Side-chain changes in a minibinder against a Dehalococcoidia protein

The surface this binder covers is a patchwork of strands, loops and helices, with aliphatic and aromatic side chains lying among polar and charged ones. It belongs to a pyridoxamine 5'-phosphate oxidase N-terminal domain-containing protein from a Dehalococcoidia bacterium. All the structures and binding effects here are computed, and none has been measured.

The target sequence is: MNYHEALPFLTRNHKGVISTNRPDGSTHSSIVVCGIYSDKPAFVSVYPKSQKILNLRRNPKCTLVSVTGDWRNYVVVEGLVSLTDYGNTDKEIMRTQLRETYMSCSDTPHPNWDEYDKAMVRQEATIVIIEPTRMYGLLR

The 69-residue starting binder, our first running best, is: RYERIRRILRVADTNPSVDEMLLFNLIDLISDRIEKGASEEEIEKDAKEFFKNQFPPSTASELIRKINS

Predicted complex (target, then binder):
Amino acid sequence: MNYHEALPFLTRNHKGVISTNRPDGSTHSSIVVCGIYSDKPAFVSVYPKSQKILNLRRNPKCTLVSVTGDWRNYVVVEGLVSLTDYGNTDKEIMRTQLRETYMSCSDTPHPNWDEYDKAMVRQEATIVIIEPTRMYGLLR
Amino acid sequence: RYERIRRILRVADTNPSVDEMLLFNLIDLISDRIEKGASEEEIEKDAKEFFKNQFPPSTASELIRKINS
């Protein structure tokens, strides 16, 4: 499976599981609402102390499984994560990127962008973008 | 026995200000705290702080009041 086959599915399907690496080498898995940013799989974390974010800051390797609710279609993306947050990125860039990622993950604009922006600052939001290194799955 | 967590999730799930993305973010936070051994009291505090951080004060207070009732 190549990226041009996977991208339309990853754009439409938002239910995913991300696997990350704990310090002891064991795998941590958690659910994510995933979308696309700059044609790469992406999501937003609003909990910077979550295990997935702690793991990714130390080791950027991850596996994302995007799967339909009926389990009949799925794509697996192995990749390297880049993390964008208010500590490493200009706040105006954060605002724009967070809004775009929100729309991709939810398929809808936020009802009040000013409230969204304030909430993201207060929650110390982190943008996760996955650079794919390997992809596979089955689309029927 | 997660009675407080179930009430928190029901209050969130039935409030029109809490869309599916917000509900997911709350579930993700609660799930992470359960995995790390937090008590229901600590998780309730976390959920109230989540609402305070997410919403204007009037909306956050309404959600917190319903959790407390």

The first step changes the binder by p.Asp28Arg + p.Leu29Phe + p.Phe55Trp. On helix 2, Asp28 forms a salt bridge with target Lys52 and Leu29 rests against target Tyr47; loop residue Phe55 grazes target Arg122. Engineered into the running best, these changes are predicted to loosen binding greatly. The binder cannot be placed reliably, so there are no contacts to read, though arginine facing lysine plausibly turns attraction into repulsion.

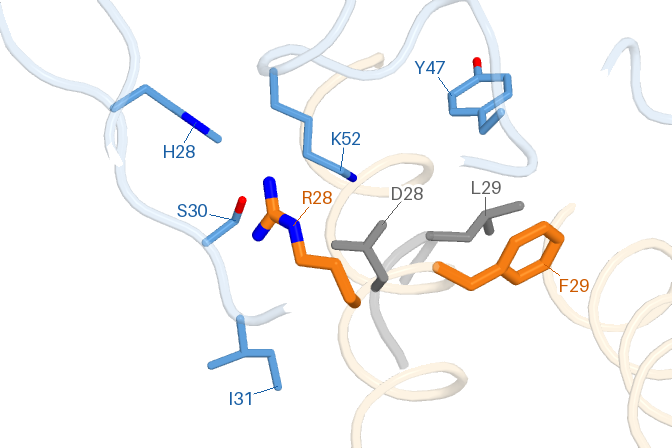
The p.Asp28Arg + p.Leu29Phe changes, with old side chains gray, new ones orange, and target residues including Tyr47 and Lys52 blue. Throughout, dashed lines are the polar contacts of just the one model drawn; the description keeps to bonds found in a majority of the models.

Next comes p.Phe24Tyr + p.Leu29Asp + p.Phe55His, which revisits two positions and adds Phe24, a helix 2 residue lying on target Ile31 and Val33. This variant is expected to bind far less avidly than the running best. The new residues keep the old partners, but contacts with target Ser106, His28 and Gln51 are lost elsewhere. Putting polar groups against hydrophobic surfaces may be the cost.

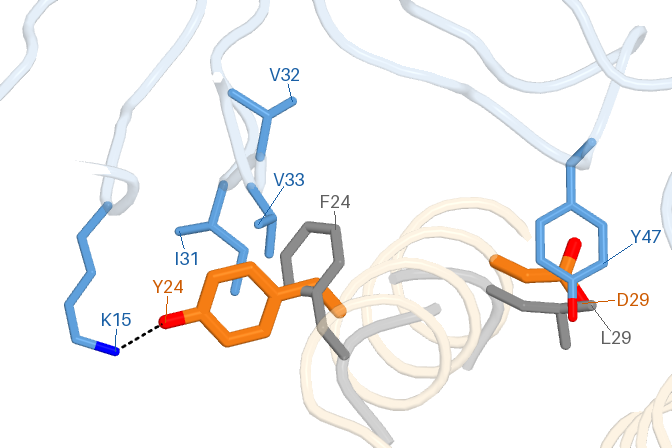
The p.Phe24Tyr + p.Leu29Asp changes beside target Ile31, Val33 and Tyr47.

The step p.Leu29Met + p.Asp32Gln + p.Glu35Tyr moves along helix 2. Asp32 touches target Tyr47 and Ser50 and hydrogen-bonds to the target's Gln51 backbone, while Glu35 pairs with target Arg22 and hydrogen-bonds to target His28. Against the running best, the result is predicted to be a poorer binder. Met29 and Gln32 preserve their contacts. Tyr35 still hydrogen-bonds to target Arg22 but cannot supply a salt bridge, which may explain the decline.

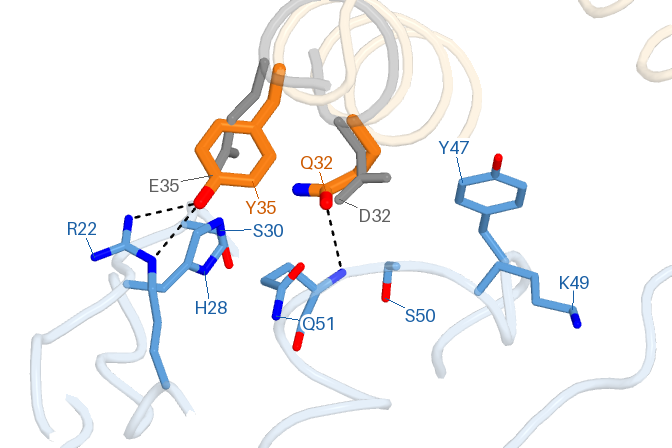
The p.Asp32Gln + p.Glu35Tyr changes with target Arg22, His28, Tyr47 and Gln51.

With p.Asp28Lys + p.Leu29Phe, we return to the partners of target Lys52 and Tyr47. When this pair is modeled, the complex is severely destabilized. Again no trustworthy arrangement emerges. Charge repulsion fits both basic replacements of Asp28, but each comes with Phe29, whose bulk could also be responsible.

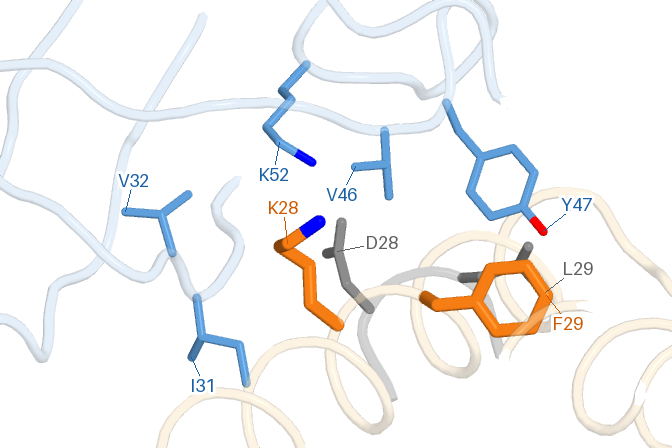
The p.Asp28Lys + p.Leu29Phe changes near target Val46, Tyr47 and Lys52.

In p.Phe24Leu + p.Asp28Gly + p.Gln54Tyr, the ring on target Ile31 and Val33 and the acid facing target Lys52 are replaced, along with Gln54 of helix 3, which skims target Ala119, Met120, Arg122 and Gln123. Predicted engagement with the target fades sharply. Leu24 misses target Ile31, Gly28 trades the salt bridge for a backbone hydrogen bond to target Tyr47, and Tyr54 only brushes target Val46 and His110. Lost packing and lost charge pairing probably both contribute.

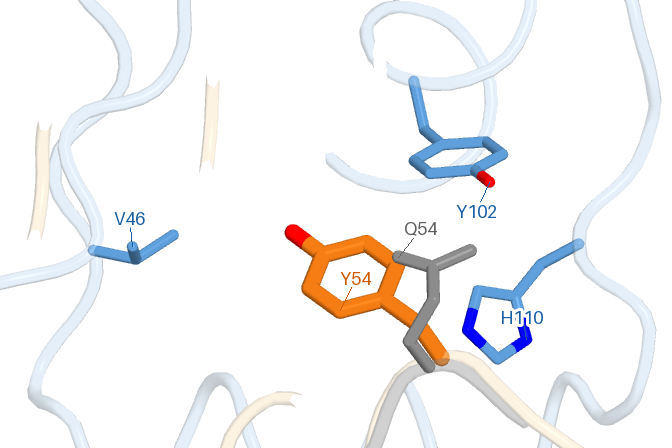
The p.Gln54Tyr change with target Val46, Tyr102 and His110, the old binder overlaid on the new pose.

Now take p.Met21Phe + p.Leu29Met. Met21, early in helix 2, sits against target Val33, Tyr102, Cys105 and Ser106, and Leu29 against target Tyr47. Of the running best and this variant, the better predicted binder is the variant, and both changes are carried forward. Phe21 settles among target Val44, Val46, Tyr102, Tyr116 and Met120, while Met29 stays on target Tyr47. Binder Asn25 and Asp32 gain hydrogen bonds to the target's Val46 backbone and Tyr47, respectively, and binder Phe50 meets target Val46. A rigid ring filling a hydrophobic pocket is an appealing explanation, although neither change is tested alone.

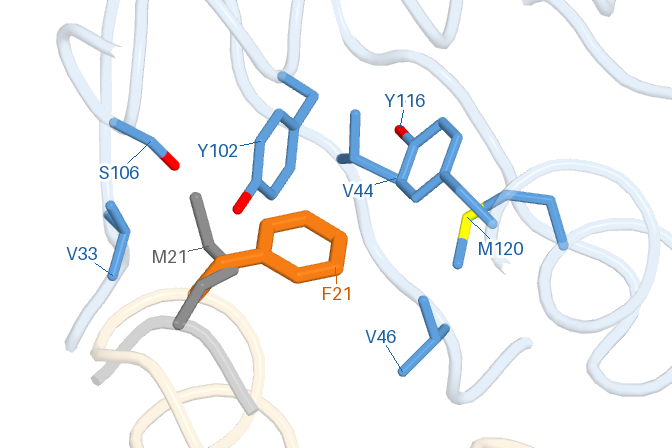
The p.Met21Phe change among target Val33, Val44, Val46, Tyr102, Tyr116 and Met120.

On this background comes p.Asp19Lys + p.Phe24Trp + p.Lys52Asp. Loop residue Asp19 hydrogen-bonds to target Tyr102, Phe24 covers target Ile31 and Val33, and the binder's own Lys52, on helix 3, grazes target Arg122. Built into the running best, the changes loosen predicted binding. Trp24 keeps its partners, but Lys19 loses the hydrogen bond and Phe21 withdraws from target Tyr116 and Met120, suggesting a less well seated ring.

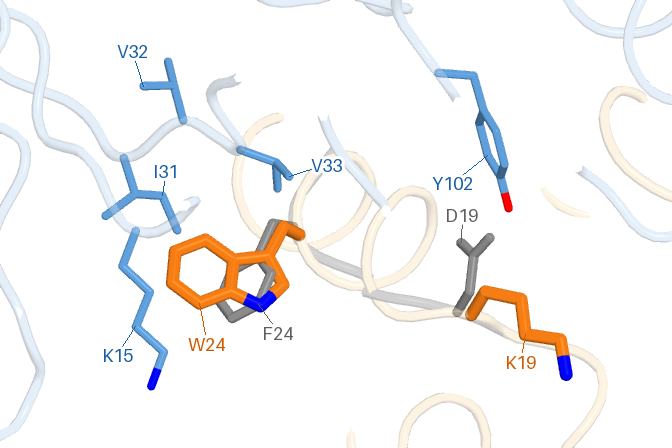
The p.Phe24Trp + p.Asp19Lys changes with target Ile31, Val33 and Tyr102.

The step p.Phe21Leu + p.Phe50His alters the pocket ring and the helix 3 ring that also touches target Val46. The variant is expected to bind much less avidly than the running best. Leu21 reaches only target Val33 and Tyr102, His50 leaves target Val46, and the hydrogen bonds recently gained by Asn25 and Asp32 disappear. The hydrophobic center of the interface seems to come apart.

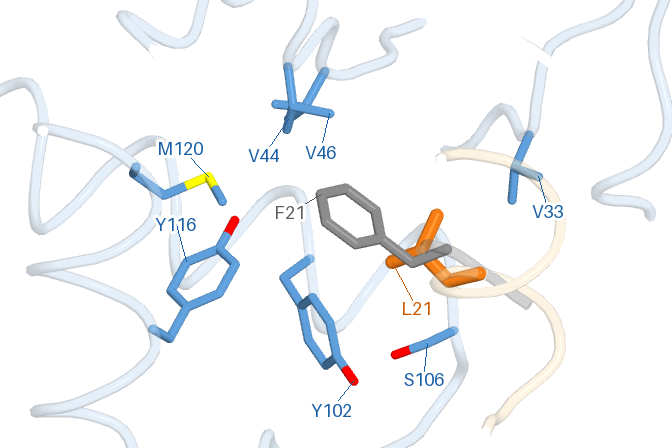
The p.Phe21Leu change with target Val33, Val44, Val46, Tyr102 and Tyr116.

Then p.Asp19Leu + p.Asn53Asp replaces the partner of target Tyr102 together with Asn53 of helix 3, which lies against target Arg122 and Gln123 and hydrogen-bonds to that arginine through its own backbone. Against the running best, this is predicted to leave a far poorer binder. Its placement is too uncertain for contacts to explain why, though leucine cannot make the aspartate's side-chain hydrogen bonds.

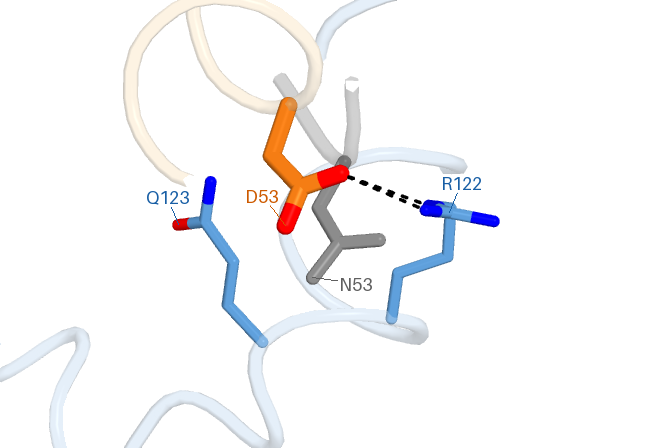
The p.Asn53Asp change beside target Arg122 and Gln123.

Both residues changed in p.Met29Leu + p.Asp32Tyr touch target Tyr47, and Asp32 hydrogen-bonds to it and to the target's Gln51 backbone. When the pair is modeled, the complex is strongly destabilized. Leu29 keeps its contact, while Tyr32 leans on target Tyr47, Gln51 and Leu54 without either hydrogen bond. Phe21 also loses target Tyr102 and Tyr116, so the bulky tyrosine may be displacing the helix.

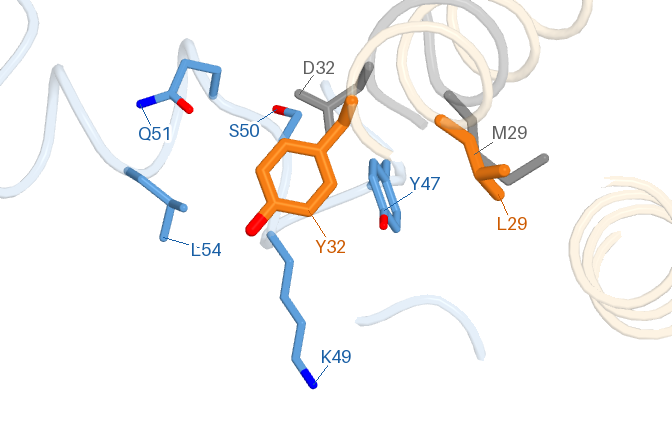
The p.Asp32Tyr + p.Met29Leu changes with target Tyr47, Gln51 and Leu54.

In p.Asp32Leu + p.Lys36Arg, the same aspartate goes, along with Lys36 of helix 2, which hydrogen-bonds to the backbone of target Lys49. Engagement is expected to fade a great deal. Leu32 still touches target Tyr47 and Ser50 but makes no hydrogen bonds, and Arg36 switches to target Gln51. This polar stretch apparently needs more than a side chain of roughly the same shape.

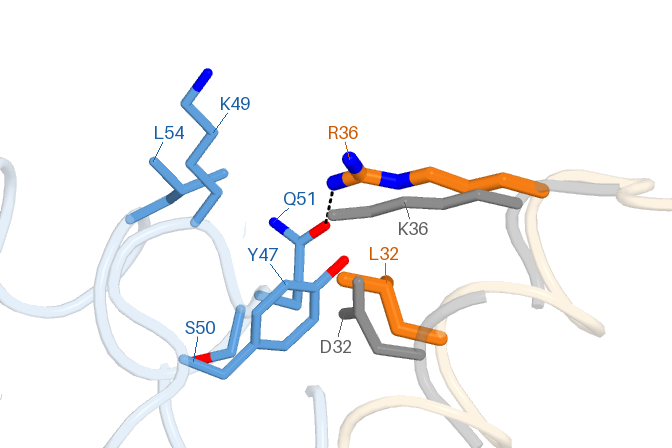
The p.Asp32Leu + p.Lys36Arg changes with target Tyr47, Lys49, Ser50 and Gln51.

The step p.Phe24Leu + p.Asp32Gln + p.Gln54Ile changes that aspartate again, plus the ring on target Ile31 and Val33 and the glutamine skimming the helix around target Met120. Between this variant and the running best, the prediction favors the running best. Leu24 touches target Ile31, Val32 and Val33, Ile54 meets target Gln123, and binder Glu35 and Lys36 lose hydrogen bonds. Gln32 gives up the bond to target Tyr47 but keeps the one to the target's Gln51 backbone, perhaps why this variant suffers less than those with leucine or tyrosine there.

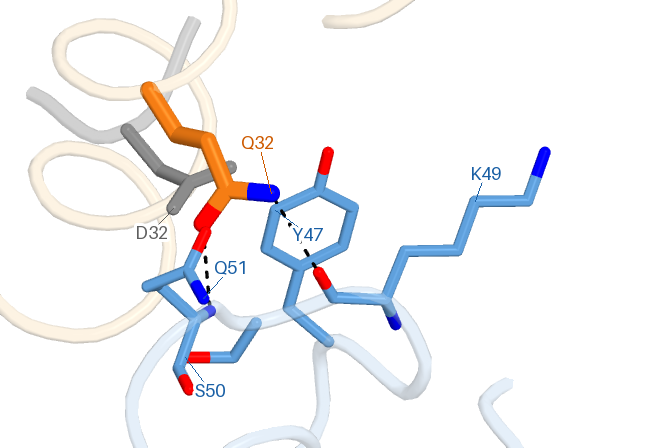
The p.Asp32Gln change with target Tyr47, Lys49, Ser50 and Gln51.

Next is p.Glu20Asp + p.Pro56Ser. Glu20 of helix 2 brushes target Val33, and loop residue Pro56 rests on target Glu115. Introduced into the running best, the changes are predicted to roughly preserve binding, and they are not kept. Both new residues touch those partners only lightly, and binder Asn53 gains a hydrogen bond to target Gln123. These positions may contribute little, or small effects may cancel.

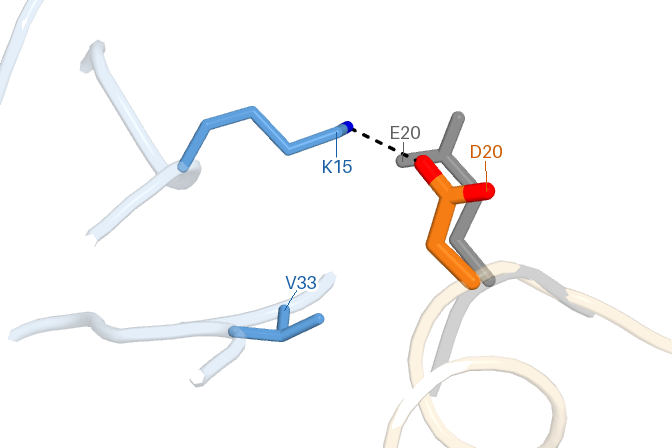
The p.Glu20Asp change near target Lys15 and Val33.

The step p.Glu20Asp + p.Phe21Tyr repeats the change near target Val33 and adds a hydroxyl to the pocket ring. The variant is predicted to bind less avidly than the running best. Asp20 has no lasting contact, Tyr21 falls back to the site Met21 occupied, and binder Asp19 and Asn25 lose their hydrogen bonds. Since Asp20 was tolerated in the previous step, the likelier cause is a hydroxyl that the pocket cannot accommodate.

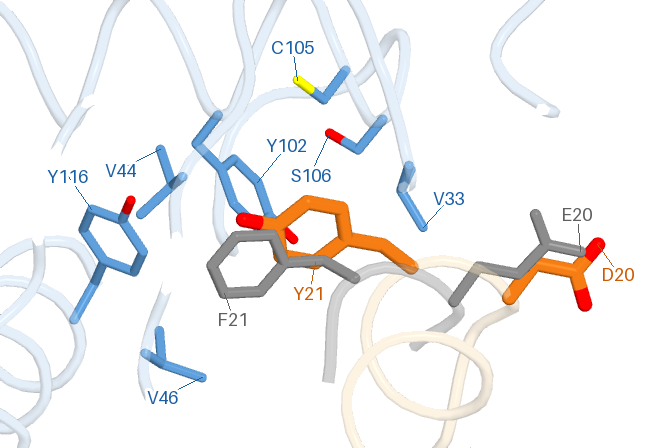
The p.Phe21Tyr + p.Glu20Asp changes with target Val33, Tyr102, Cys105 and Ser106.

With p.Phe21Gln + p.Asn53Asp, the pocket ring changes alongside the asparagine on target Arg122 and Gln123. Against the running best, the pair is predicted to give a poorer binder. Gln21 touches target Val33 and Tyr102, hydrogen-bonding to the latter's backbone, but leaves the rest of the pocket, probably because an amide suits it poorly. Asp53 keeps its backbone hydrogen bond to target Arg122 while losing the packing there.

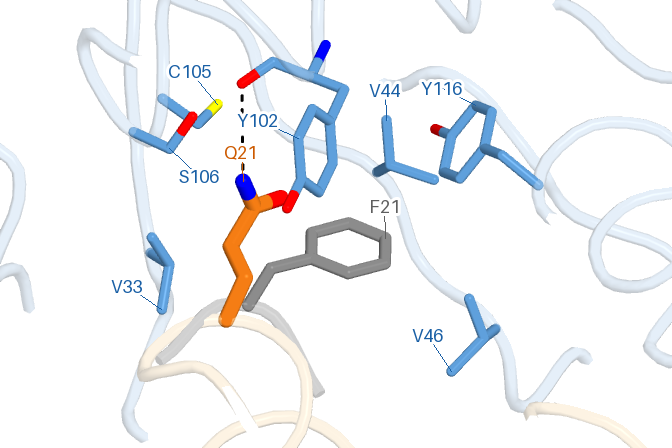
The p.Phe21Gln change with target Val33, Val44, Val46 and Tyr102.

In p.Arg1Gly + p.Glu49Lys + p.Gln54Met, neither the N-terminal Arg1 nor Glu49 of helix 3 has a persistent target contact, and Gln54 only skims target Val46 and the helix around target Met120. When these changes are modeled, the complex is stabilized, and all are kept. Met54 lies snugly on target Ala119, Met120 and Gln123, and binder Asn53 gains a hydrogen bond to that glutamine. A flexible nonpolar chain plausibly suits this helical face. Binder Gly1 and Lys49 make no lasting contacts, but indirect contributions from them cannot be excluded.

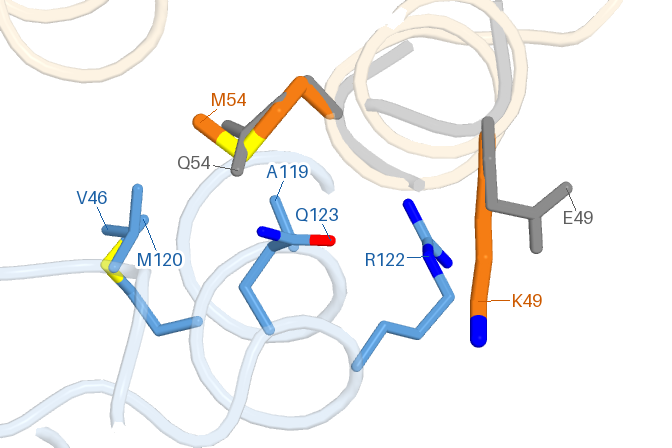
The p.Gln54Met + p.Glu49Lys changes with target Ala119, Met120 and Gln123.

The best predicted design overall thus carries p.Arg1Gly + p.Met21Phe + p.Leu29Met + p.Glu49Lys + p.Gln54Met: GYERIRRILRVADTNPSVDEFLLFNLIDMISDRIEKGASEEEIEKDAKKFFKNMFPPSTASELIRKINS

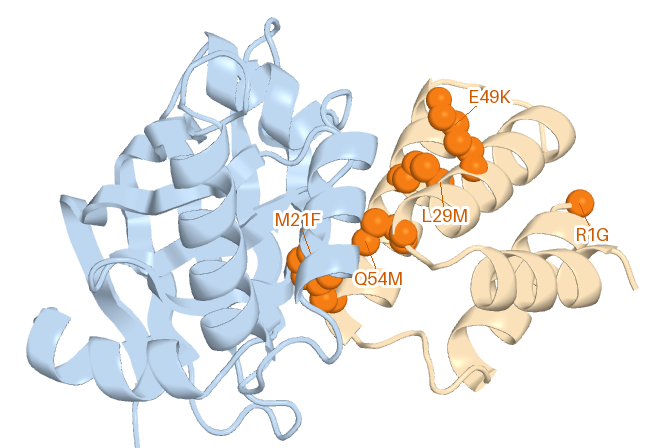
The final complex, with the target pale blue, the binder pale orange, and side chains that differ from the start as orange spheres.

The predictions favor a hydrophobic center built on binder Phe21, seated among target Val44, Val46, Tyr102, Tyr116 and Met120. Around it, the favored binder has Phe24 on target Ile31 and Val33, Met29 on target Tyr47, Phe50 on target Val46, and Met54 on the helix bearing target Met120. Its polar contacts rely largely on acids: Asp28 for target Lys52, Glu35 for target Arg22 and His28, Asp19 for target Tyr102, and Asp32 for target Tyr47 and the Gln51 backbone. Because the changes come in groups, the individual assignments remain inferences. The predictions nevertheless argue against smaller or more polar replacements for binder Phe21, removing or reversing the charge at binder position 28, and trading the hydrogen bonds of binder position 32 for hydrophobic bulk.